# Editing an antibody Fv against a bacterial zinc-binding protein

The surface that the binder covers on this bacterial zinc-binding protein consists mainly of an extended loop and the helices on either side of it. The loop offers small residues and accessible backbone alongside a glutamine and a lysine, while the helices mix leucines with charged side chains. The binder is an antibody Fv, formed by the variable domains of a heavy chain (HC) and a light chain (LC).

Target sequence: MMSCGCSSEKKATLIYACSGAANTGAAADQTARLLARQRFGAMTCLAALGADLSGFIESAKSTDENLILDGCPVACGKKIFDKLGIKNYKQVLMTELGMQKGATPVNEELIQELAKKIKEA

Starting design: VH: QVQLVQSGAEVKKPGASVKVSCKASGYDIEKTLMNWMRQAPGQGLEWMGWINEYLKQYTYADKFQGRVTFTLDTSISTAYMELSRLRSDDTAVYYCARFDAKRETNAFLYWGQGTLVTVSS VL: DVVMTQSPLSLPVTLGQPASISCRSSQSVFEDDGQELLHWYLQKPGQSPQLLIYLASYRLSGVPDRFSGSGSGTDFTLKISRVEAEDVGVYYCMQVDEGIMTFGQGTKLEIK

Predicted structure:
């Protein structure tokens, strides 16, 4: 029995990583890259938004969803979006997904599990 | 308020296994690391490892690898430590503990009351 | 293998006098955002350990200001400016290195 895919549209998602030096920042970056490779969304440049580059801002405003992966509660990515007045975003904190800053090792198994948790949300 | 309440003292013979429970209240046990330590009589603290069931991460200190297993039962907010092939030098007080998630430190802020396991013939 | 060495292991102190406990790591303590992943605990007689100092120098809320922590790299110190009877117990330093926790041997503080 064939289902009709034309009744549901794929959400266009842009993915941003707010990477720091800590393990949580490394995990945010690596998870964003994995999600892009899995075609969950397209990874793009958070720094370009921070630098007020108009093409990136317009892309962020026009996409269906912006997925922000912040490494810690400082939440640089969220703050950039809020400063720009862009509201079509979903923030994920690596520490809210269970990572412990300074303790949780960053390895392939972790990145696979983080990506899975993000897609299930 | 976060509380960790452990099961009562146990007496075991060499070669047996013991399963110590740690019931958590005041937070989501699934998303945080649960750590286990022990302290032999008159001796210092010794870290045994941790579990993060949400991220499917399990770390056992080398000394205990192959003899210890950590599990969670999230339905009753309880963590378990099982130590097999017990020897007399496994006589110790066993502690569960967790990090302070709010300060994002990897310091053990919350400790169970301890469980004495005595291994004697 | 990280080794944490405390000195002294036994510390008898006259009530009201200062005390100092040293903790040395066999490797540099991991810094996160410029912070040292080195913590101090007190285990009072018959009790579970309790956190005193985190990230080398931050005093946990409710810990008296006579306690202070300092140090960096491989050498860390816990100081008590005026020892009180309630300070009796065993003091432990702990390092975190990539998810592995290592305790020092403990320093038993007693009133002489």

All structures and effects on binding described here are computed predictions, not laboratory measurements. Numbering runs sequentially along each chain and follows no antibody scheme. Binder residues carry the prefix HC or LC, and residues without a prefix belong to the target. Each design is made from the running best, initially the starting design, and compared with it.

## 1. HC Lys56Arg

HC Lys56, in CDR-H2, rests against Glu113 on a target helix. Arginine keeps the positive charge but spreads it over a broader group. Predicted affinity after HC Lys56Arg stands about level with that of the running best, and the edit is not kept. The arginine also meets Glu113, suggesting that either long, basic side chain can serve. Elsewhere, LC Asp32 loses its packing against Lys101.

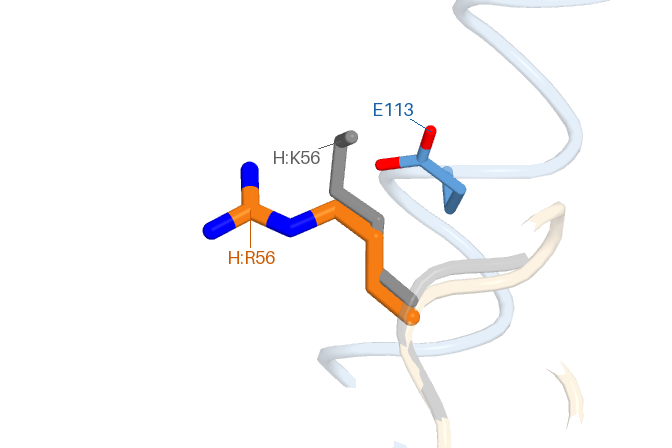
HC Lys56Arg beside target Glu113, with the old side chain in gray, the new one in orange and the target in blue. In every panel, a dashed line is a polar contact in that particular model; the text follows the consensus of the predictions, so the two can differ.

## 2. LC Gly99Tyr

LC Gly99, in CDR-L3, forms a backbone-to-backbone hydrogen bond with target Ala103. The model's verdict on LC Gly99Tyr is that binding deteriorates, so glycine stays. The variant cannot be placed on the target with confidence, leaving its contacts unknown. A bulky ring may prevent the two backbones from approaching, or the loop may need a conformation that glycine adopts more easily.

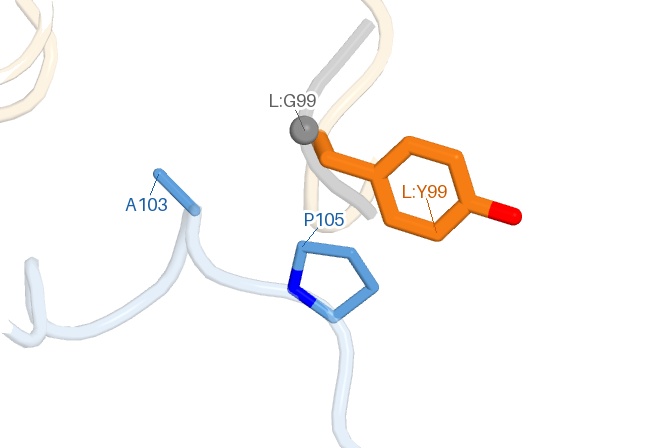
LC Gly99Tyr with target Ala103 and Pro105.

## 3. LC Glu98Asn

LC Glu98, also in CDR-L3, only grazes target Gly102, Ala103 and Pro105. Asparagine is shorter and uncharged. The computed affinity of this variant, set against the running best, comes out roughly even, and the edit is left behind. Asparagine brushes the same residues, so the negative charge at this peripheral position seems to contribute little.

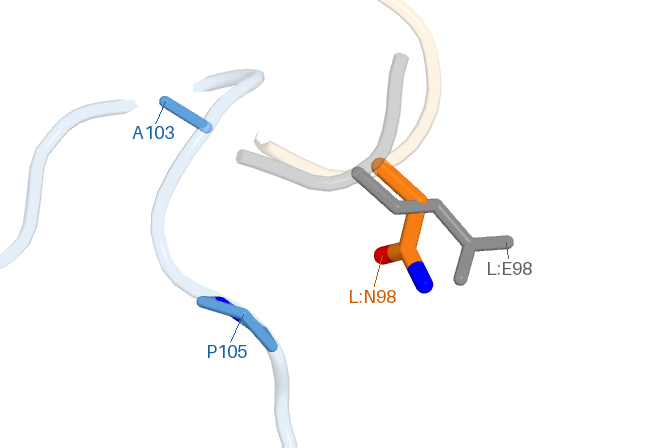
LC Glu98Asn with target Ala103 and Pro105.

## 4. LC Asp33Leu

LC Asp33, in CDR-L1, makes a salt bridge with target Lys101. According to the prediction, LC Asp33Leu leaves the Fv binding the target about as tightly, and the running best is unchanged. Leucine makes only glancing contact with Lys101, and the neighbouring LC Asp32 stops packing against it. LC Asp32 does keep its own salt bridge to that lysine, which may be why the other is dispensable.

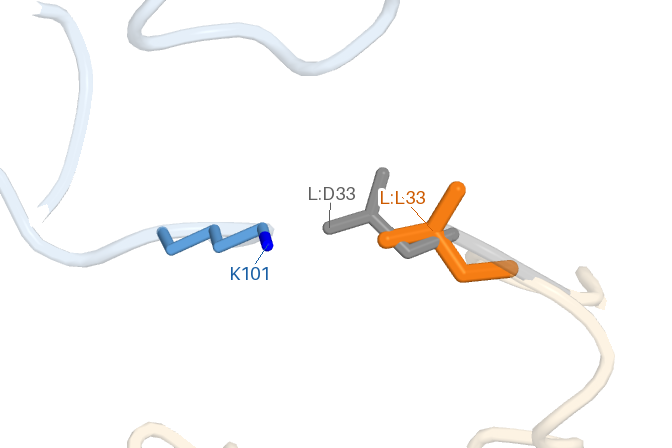
LC Asp33Leu beside target Lys101.

## 5. HC Gln57Leu

HC Gln57, in CDR-H2, lies just within reach of target Asn107 and Leu110. Once leucine is in its place, affinity is expected to be lower, and the edit is dropped. No reliable model of the complex emerges to explain the loss. One possibility is that a neutral amide suits this partly polar edge better than a branched hydrocarbon does.

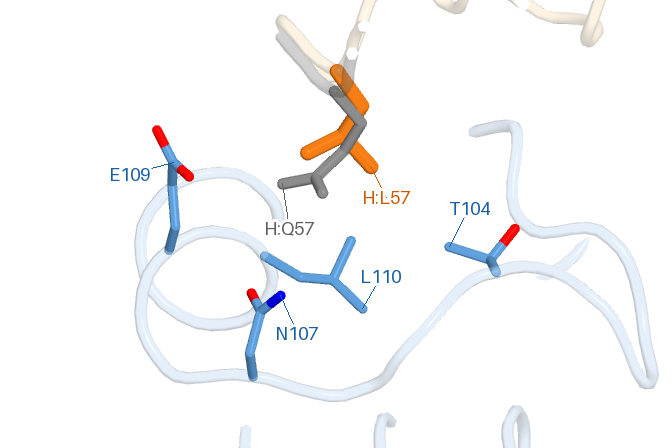
HC Gln57Leu with target Thr104, Asn107, Glu109 and Leu110.

## 6. HC Lys31Asn/HC Phe99Thr/LC Asp32Tyr

HC Lys31, in CDR-H1, skims target Glu96 and Gly98, and HC Phe99, in CDR-H3, lies against Gln100. LC Asp32, in CDR-L1, both packs against Lys101 and pairs with its charge. Modelled affinity after the three edits stands below that of the running best, and none is kept. The binding geometry is uncertain. Losing an aromatic surface or a salt bridge could each be costly, but the effects cannot be separated.

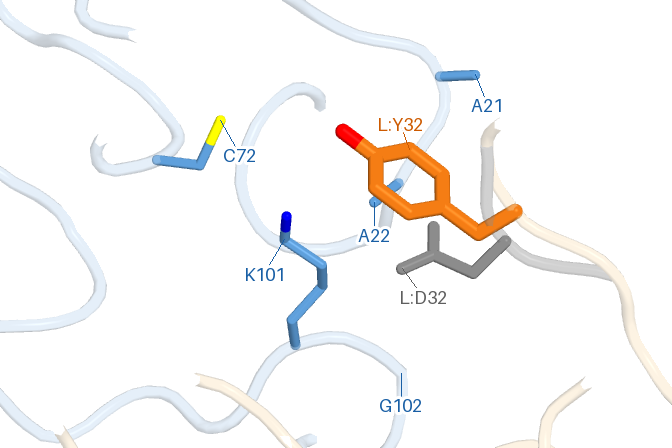
LC Asp32Tyr with target Ala21, Ala22, Cys72, Lys101 and Gly102.

## 7. HC Tyr54Lys/HC Glu104Gln/LC Gly99Leu

HC Tyr54, in CDR-H2, leans on target Leu97 and Lys117, and its backbone hydrogen-bonds to the latter. HC Glu104, in CDR-H3, contacts Pro73, while LC Gly99 makes the backbone bond to Ala103. The upshot for this combination is that predicted binding deteriorates, and it is set aside.

The model settles on no dependable arrangement. A lysine near Lys117 could be repelled, and leucine could disturb CDR-L3 as tyrosine may in design 2, but neither cause is isolated.

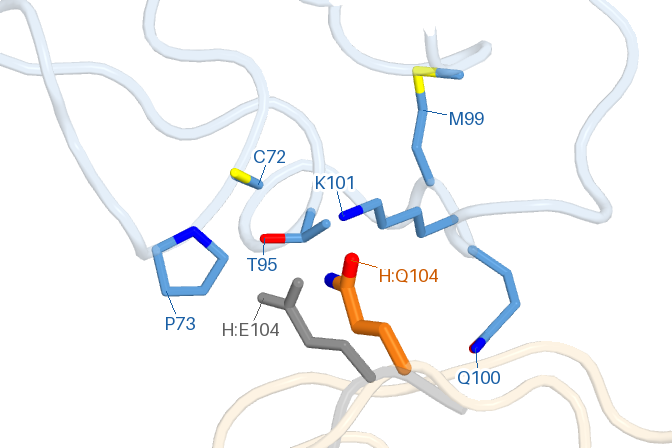
HC Glu104Gln, with the variant laid onto the earlier design's pose, near target Cys72, Pro73, Thr95, Met99, Gln100 and Lys101.

## 8. HC Tyr54Asp/LC Asp32Ser/LC Glu98Phe

These edits replace the HC Tyr54 ring beside Leu97 and Lys117, the LC Asp32 carboxylate paired with Lys101, and LC Glu98 at the fringe of the target loop. The variant's predicted affinity, set against the running best, comes out behind, so all three are discarded. Its contacts cannot be assigned reliably. The first two edits remove established interactions and are plausible causes, although the phenylalanine may also contribute.

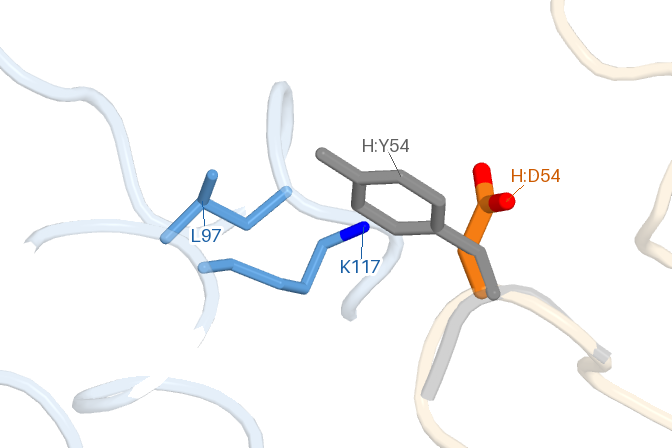
HC Tyr54Asp with target Leu97 and Lys117.

## 9. HC Phe99Tyr

This edit adds a hydroxyl to the CDR-H3 ring that lies against target Gln100. As modelled, HC Phe99Tyr leaves the Fv holding the target about as tightly, and phenylalanine is retained. Tyrosine preserves the Gln100 contact and gains no hydrogen bond to the target, which suggests that the shared ring does the work.

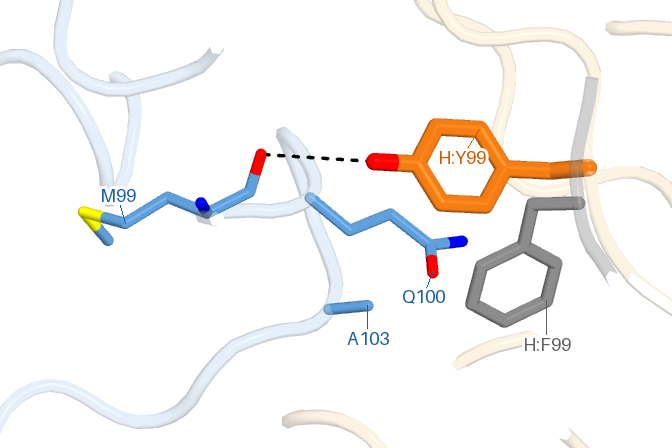
HC Phe99Tyr with target Met99, Gln100 and Ala103.

## 10. HC Leu55Met

HC Leu55, in CDR-H2, nestles between target loop and helix, touching Gly98, Met99, Leu110 and Leu114. With methionine in the sequence, affinity is predicted to be lower, and leucine stays. The variant has no trustworthy pose. Methionine is also hydrophobic but is longer and more flexible, so this patch may select for shape as well as nonpolar character.

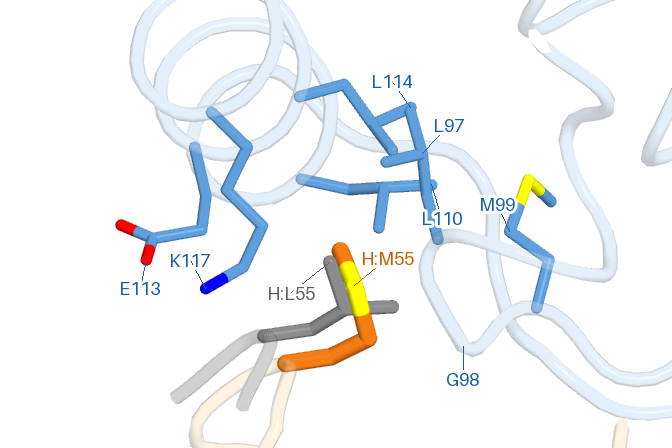
HC Leu55Met among target Leu97, Gly98, Met99, Leu110, Glu113, Leu114 and Lys117.

## 11. HC Glu104Ile

HC Glu104 sets an acidic CDR-H3 side chain against target Pro73, and the edit makes it branched and nonpolar. Computed affinity after HC Glu104Ile stands above that of the running best, and this design takes its place.

Isoleucine has no consistent contact with the target. Its neighbour HC Thr105, however, now packs against Lys101 and hydrogen-bonds to that residue's backbone, while LC Asp32 loses its packing there. The benefit therefore appears indirect, perhaps reflecting a better seating of CDR-H3 along the target loop.

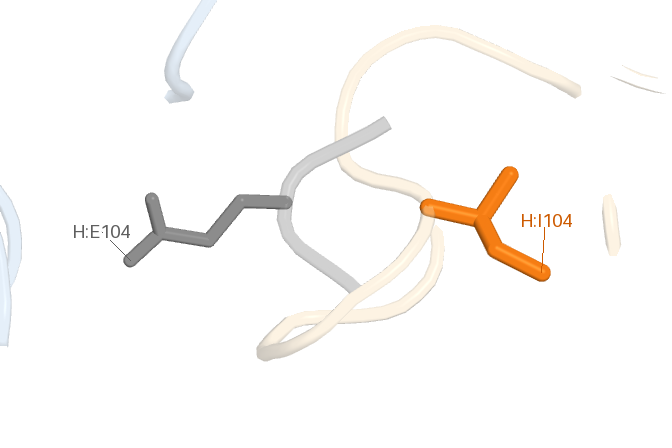
HC Glu104Ile, with the old binder laid onto the new pose and no target residue close enough to be drawn.

## 12. HC Leu55Asn

HC Leu55 still contacts Gly98, Met99, Leu110 and Leu114, and asparagine offers a polar side chain of similar size. The prediction for HC Leu55Asn is that binding deteriorates sharply, and the edit is rejected. No clear binding mode is found. An amide would probably give up hydrogen bonds to water without finding replacements on this largely nonpolar patch.

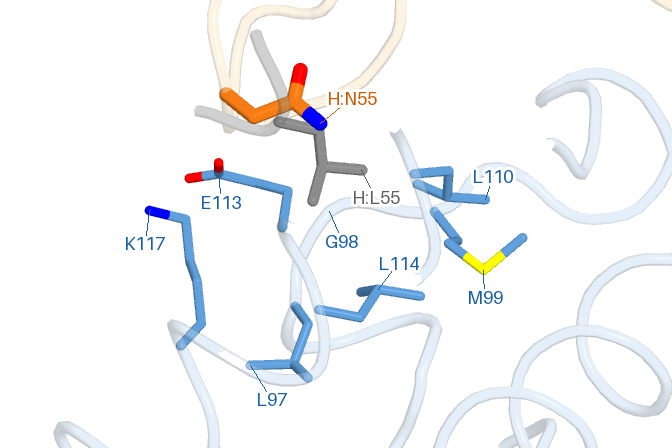
HC Leu55Asn, with the variant laid onto the earlier design's pose, among target residues including Gly98, Met99, Leu110 and Leu114.

## 13. HC Leu55Tyr

The same leucine, seated between the target loop and Leu110 and Leu114, gives way to a large aromatic residue. The modelled affinity of this variant comes out far behind that of the running best, which is retained. Its placement is again unresolved, but the rigid ring may be too large. Together with methionine and asparagine, the result points to a site that needs a compact, branched hydrophobe.

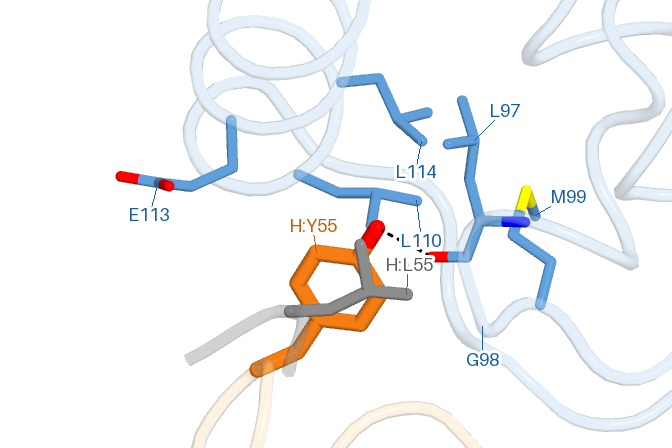
HC Leu55Tyr among target Leu97, Gly98, Met99, Leu110, Glu113 and Leu114.

## 14. HC Tyr54Trp

HC Tyr54 lies against target Leu97 and Lys117, and tryptophan enlarges its ring system while removing the hydroxyl. The edit is expected to leave the Fv binding much less tightly, so tyrosine stays. Without a dependable structure, the cause is uncertain. The site may favor tyrosine's particular dimensions, a reading consistent with designs 7 and 8, although both carry other edits.

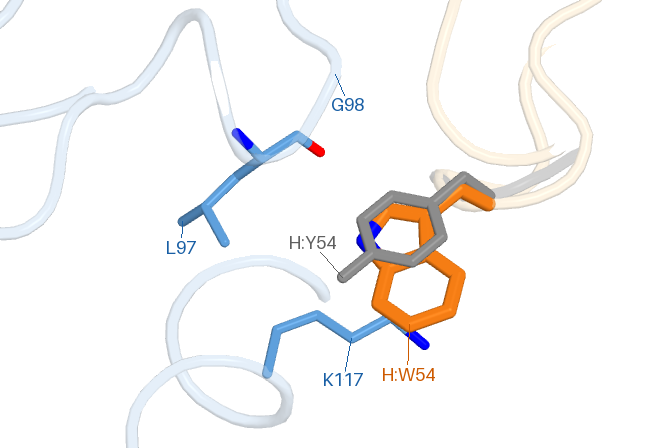
HC Tyr54Trp with target Leu97, Gly98 and Lys117.

## 15. HC Arg103Glu

HC Arg103, in CDR-H3, makes no persistent contact with the target, and glutamate reverses its charge. Once HC Arg103Glu is in the sequence, predicted affinity is higher, and the edit joins HC Glu104Ile in the running best.

Glutamate likewise finds no steady partner, and the bond between LC Gly99 and Ala103 drops out of this model. The contacts do not explain the gain. Longer-range electrostatics or a change in loop conformation might be responsible.

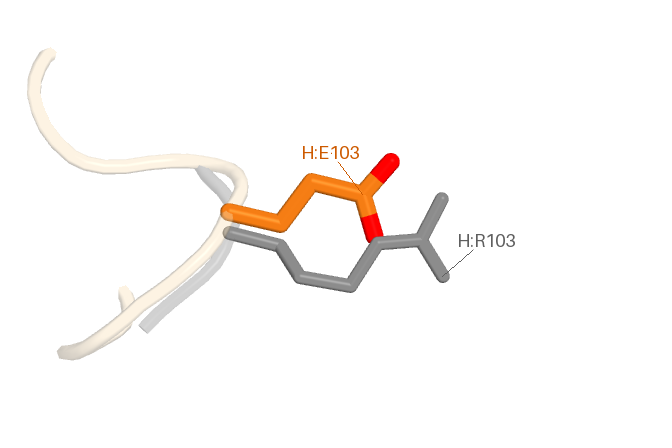
HC Arg103Glu, with no target residue near enough to be drawn.

## 16. HC Leu33Met/HC Asn52Leu/HC Thr105Glu

HC Leu33, in CDR-H1, touches target Gln100, and HC Asn52, in CDR-H2, hydrogen-bonds to the backbone of Gly98. HC Thr105 bonds through its own backbone to Gln100, packs against Lys101 and bonds to the lysine's backbone. Predicted affinity after the three edits stands above that of the running best, and all are carried forward.

HC Met33 extends across Gln100, Ala103 and Thr104, and its backbone hydrogen-bonds to Gln100. HC Leu52 replaces the hydrogen bond to Gly98 with packing. HC Glu105 loses the bond to Gln100 but lies against both Gln100 and Lys101, keeping the bond to the Lys101 backbone.

Elsewhere, HC Leu55 trades contact with Met99 for Glu113, HC Gln57 settles against Leu110, and LC Asp32 gains a hydrogen bond to the Gly102 backbone. Broader coverage of the target loop plausibly accounts for the improvement, but no single edit can be credited.

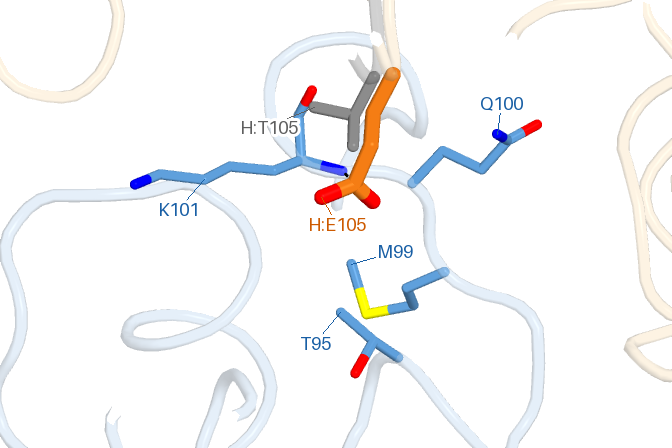
HC Thr105Glu with target Thr95, Met99, Gln100 and Lys101.

## 17. HC Gln57Lys

HC Gln57 now rests on target Leu110, and lysine replaces its neutral amide with a positive charge. The computed result for HC Gln57Lys is that binding deteriorates, and glutamine is kept. Lysine leaves Leu110 and merely brushes Asn107. HC Leu55 also loses its packing against Gly98, as does HC Asn106 against Ala103. Since leucine is disfavored here too, the position seems to prefer a side chain that is polar yet uncharged.

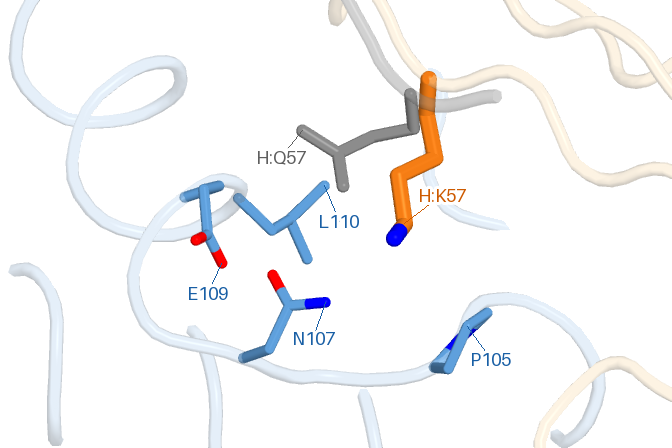
HC Gln57Lys with target Pro105, Asn107, Glu109 and Leu110.

## The best design and what the target favors

The overall best is design 16, which carries HC Leu33Met/Asn52Leu/Arg103Glu/Glu104Ile/Thr105Glu and an unchanged LC. It is predicted to bind far better than the starting design, and its interface is modelled with confidence.

Final design: VH: QVQLVQSGAEVKKPGASVKVSCKASGYDIEKTMMNWMRQAPGQGLEWMGWILEYLKQYTYADKFQGRVTFTLDTSISTAYMELSRLRSDDTAVYYCARFDAKEIENAFLYWGQGTLVTVSS VL: DVVMTQSPLSLPVTLGQPASISCRSSQSVFEDDGQELLHWYLQKPGQSPQLLIYLASYRLSGVPDRFSGSGSGTDFTLKISRVEAEDVGVYYCMQVDEGIMTFGQGTKLEIK

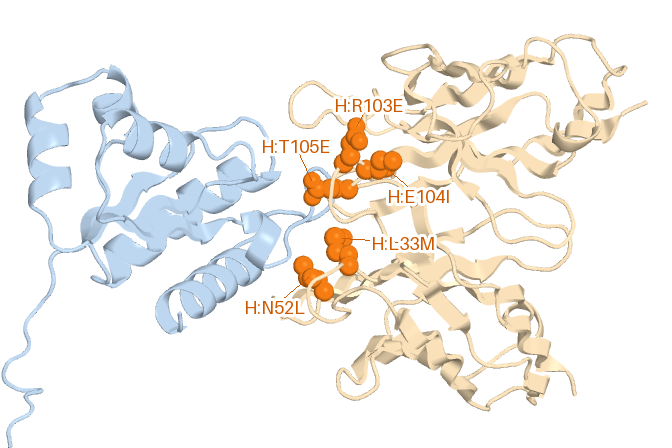
The whole final complex, with the target in pale blue, the binder in pale orange and the side chains that differ from the start as orange spheres.

The predictions favor a binder that follows the target loop closely from Gly98 to Pro105. In the final model, HC Leu52 covers Gly98, HC Met33 and HC Phe99 cover Gln100 and Ala103, and HC Trp50 covers Pro105. These are nonpolar or aromatic side chains, and tyrosine appears to serve equally at HC 99. Hydrogen bonds complete the fit: the HC Met33 and HC Asp100 backbones engage Gln100, HC Glu105 and HC Asn106 engage the Lys101 backbone, and LC Asp32 engages the backbones of Asn23 and Gly102. The bond from LC Gly99 to Ala103 is also present in this model, and glycine is the favored residue there.

Against the helices, the predictions favor tyrosine at HC 54, leucine at HC 55 and glutamine at HC 57. There is more latitude at HC 56, LC 33 and LC 98, each of which tolerates the single edit tried. Glutamate at HC 103 and isoleucine at HC 104 are favored despite lacking steady target contacts, so positions just outside the interface deserve attention. The changes that the predictions argue against are bulk at LC 99, leucine or lysine at HC 57, methionine at HC 55 and, most strongly, tryptophan at HC 54 or a polar or aromatic side chain at HC 55.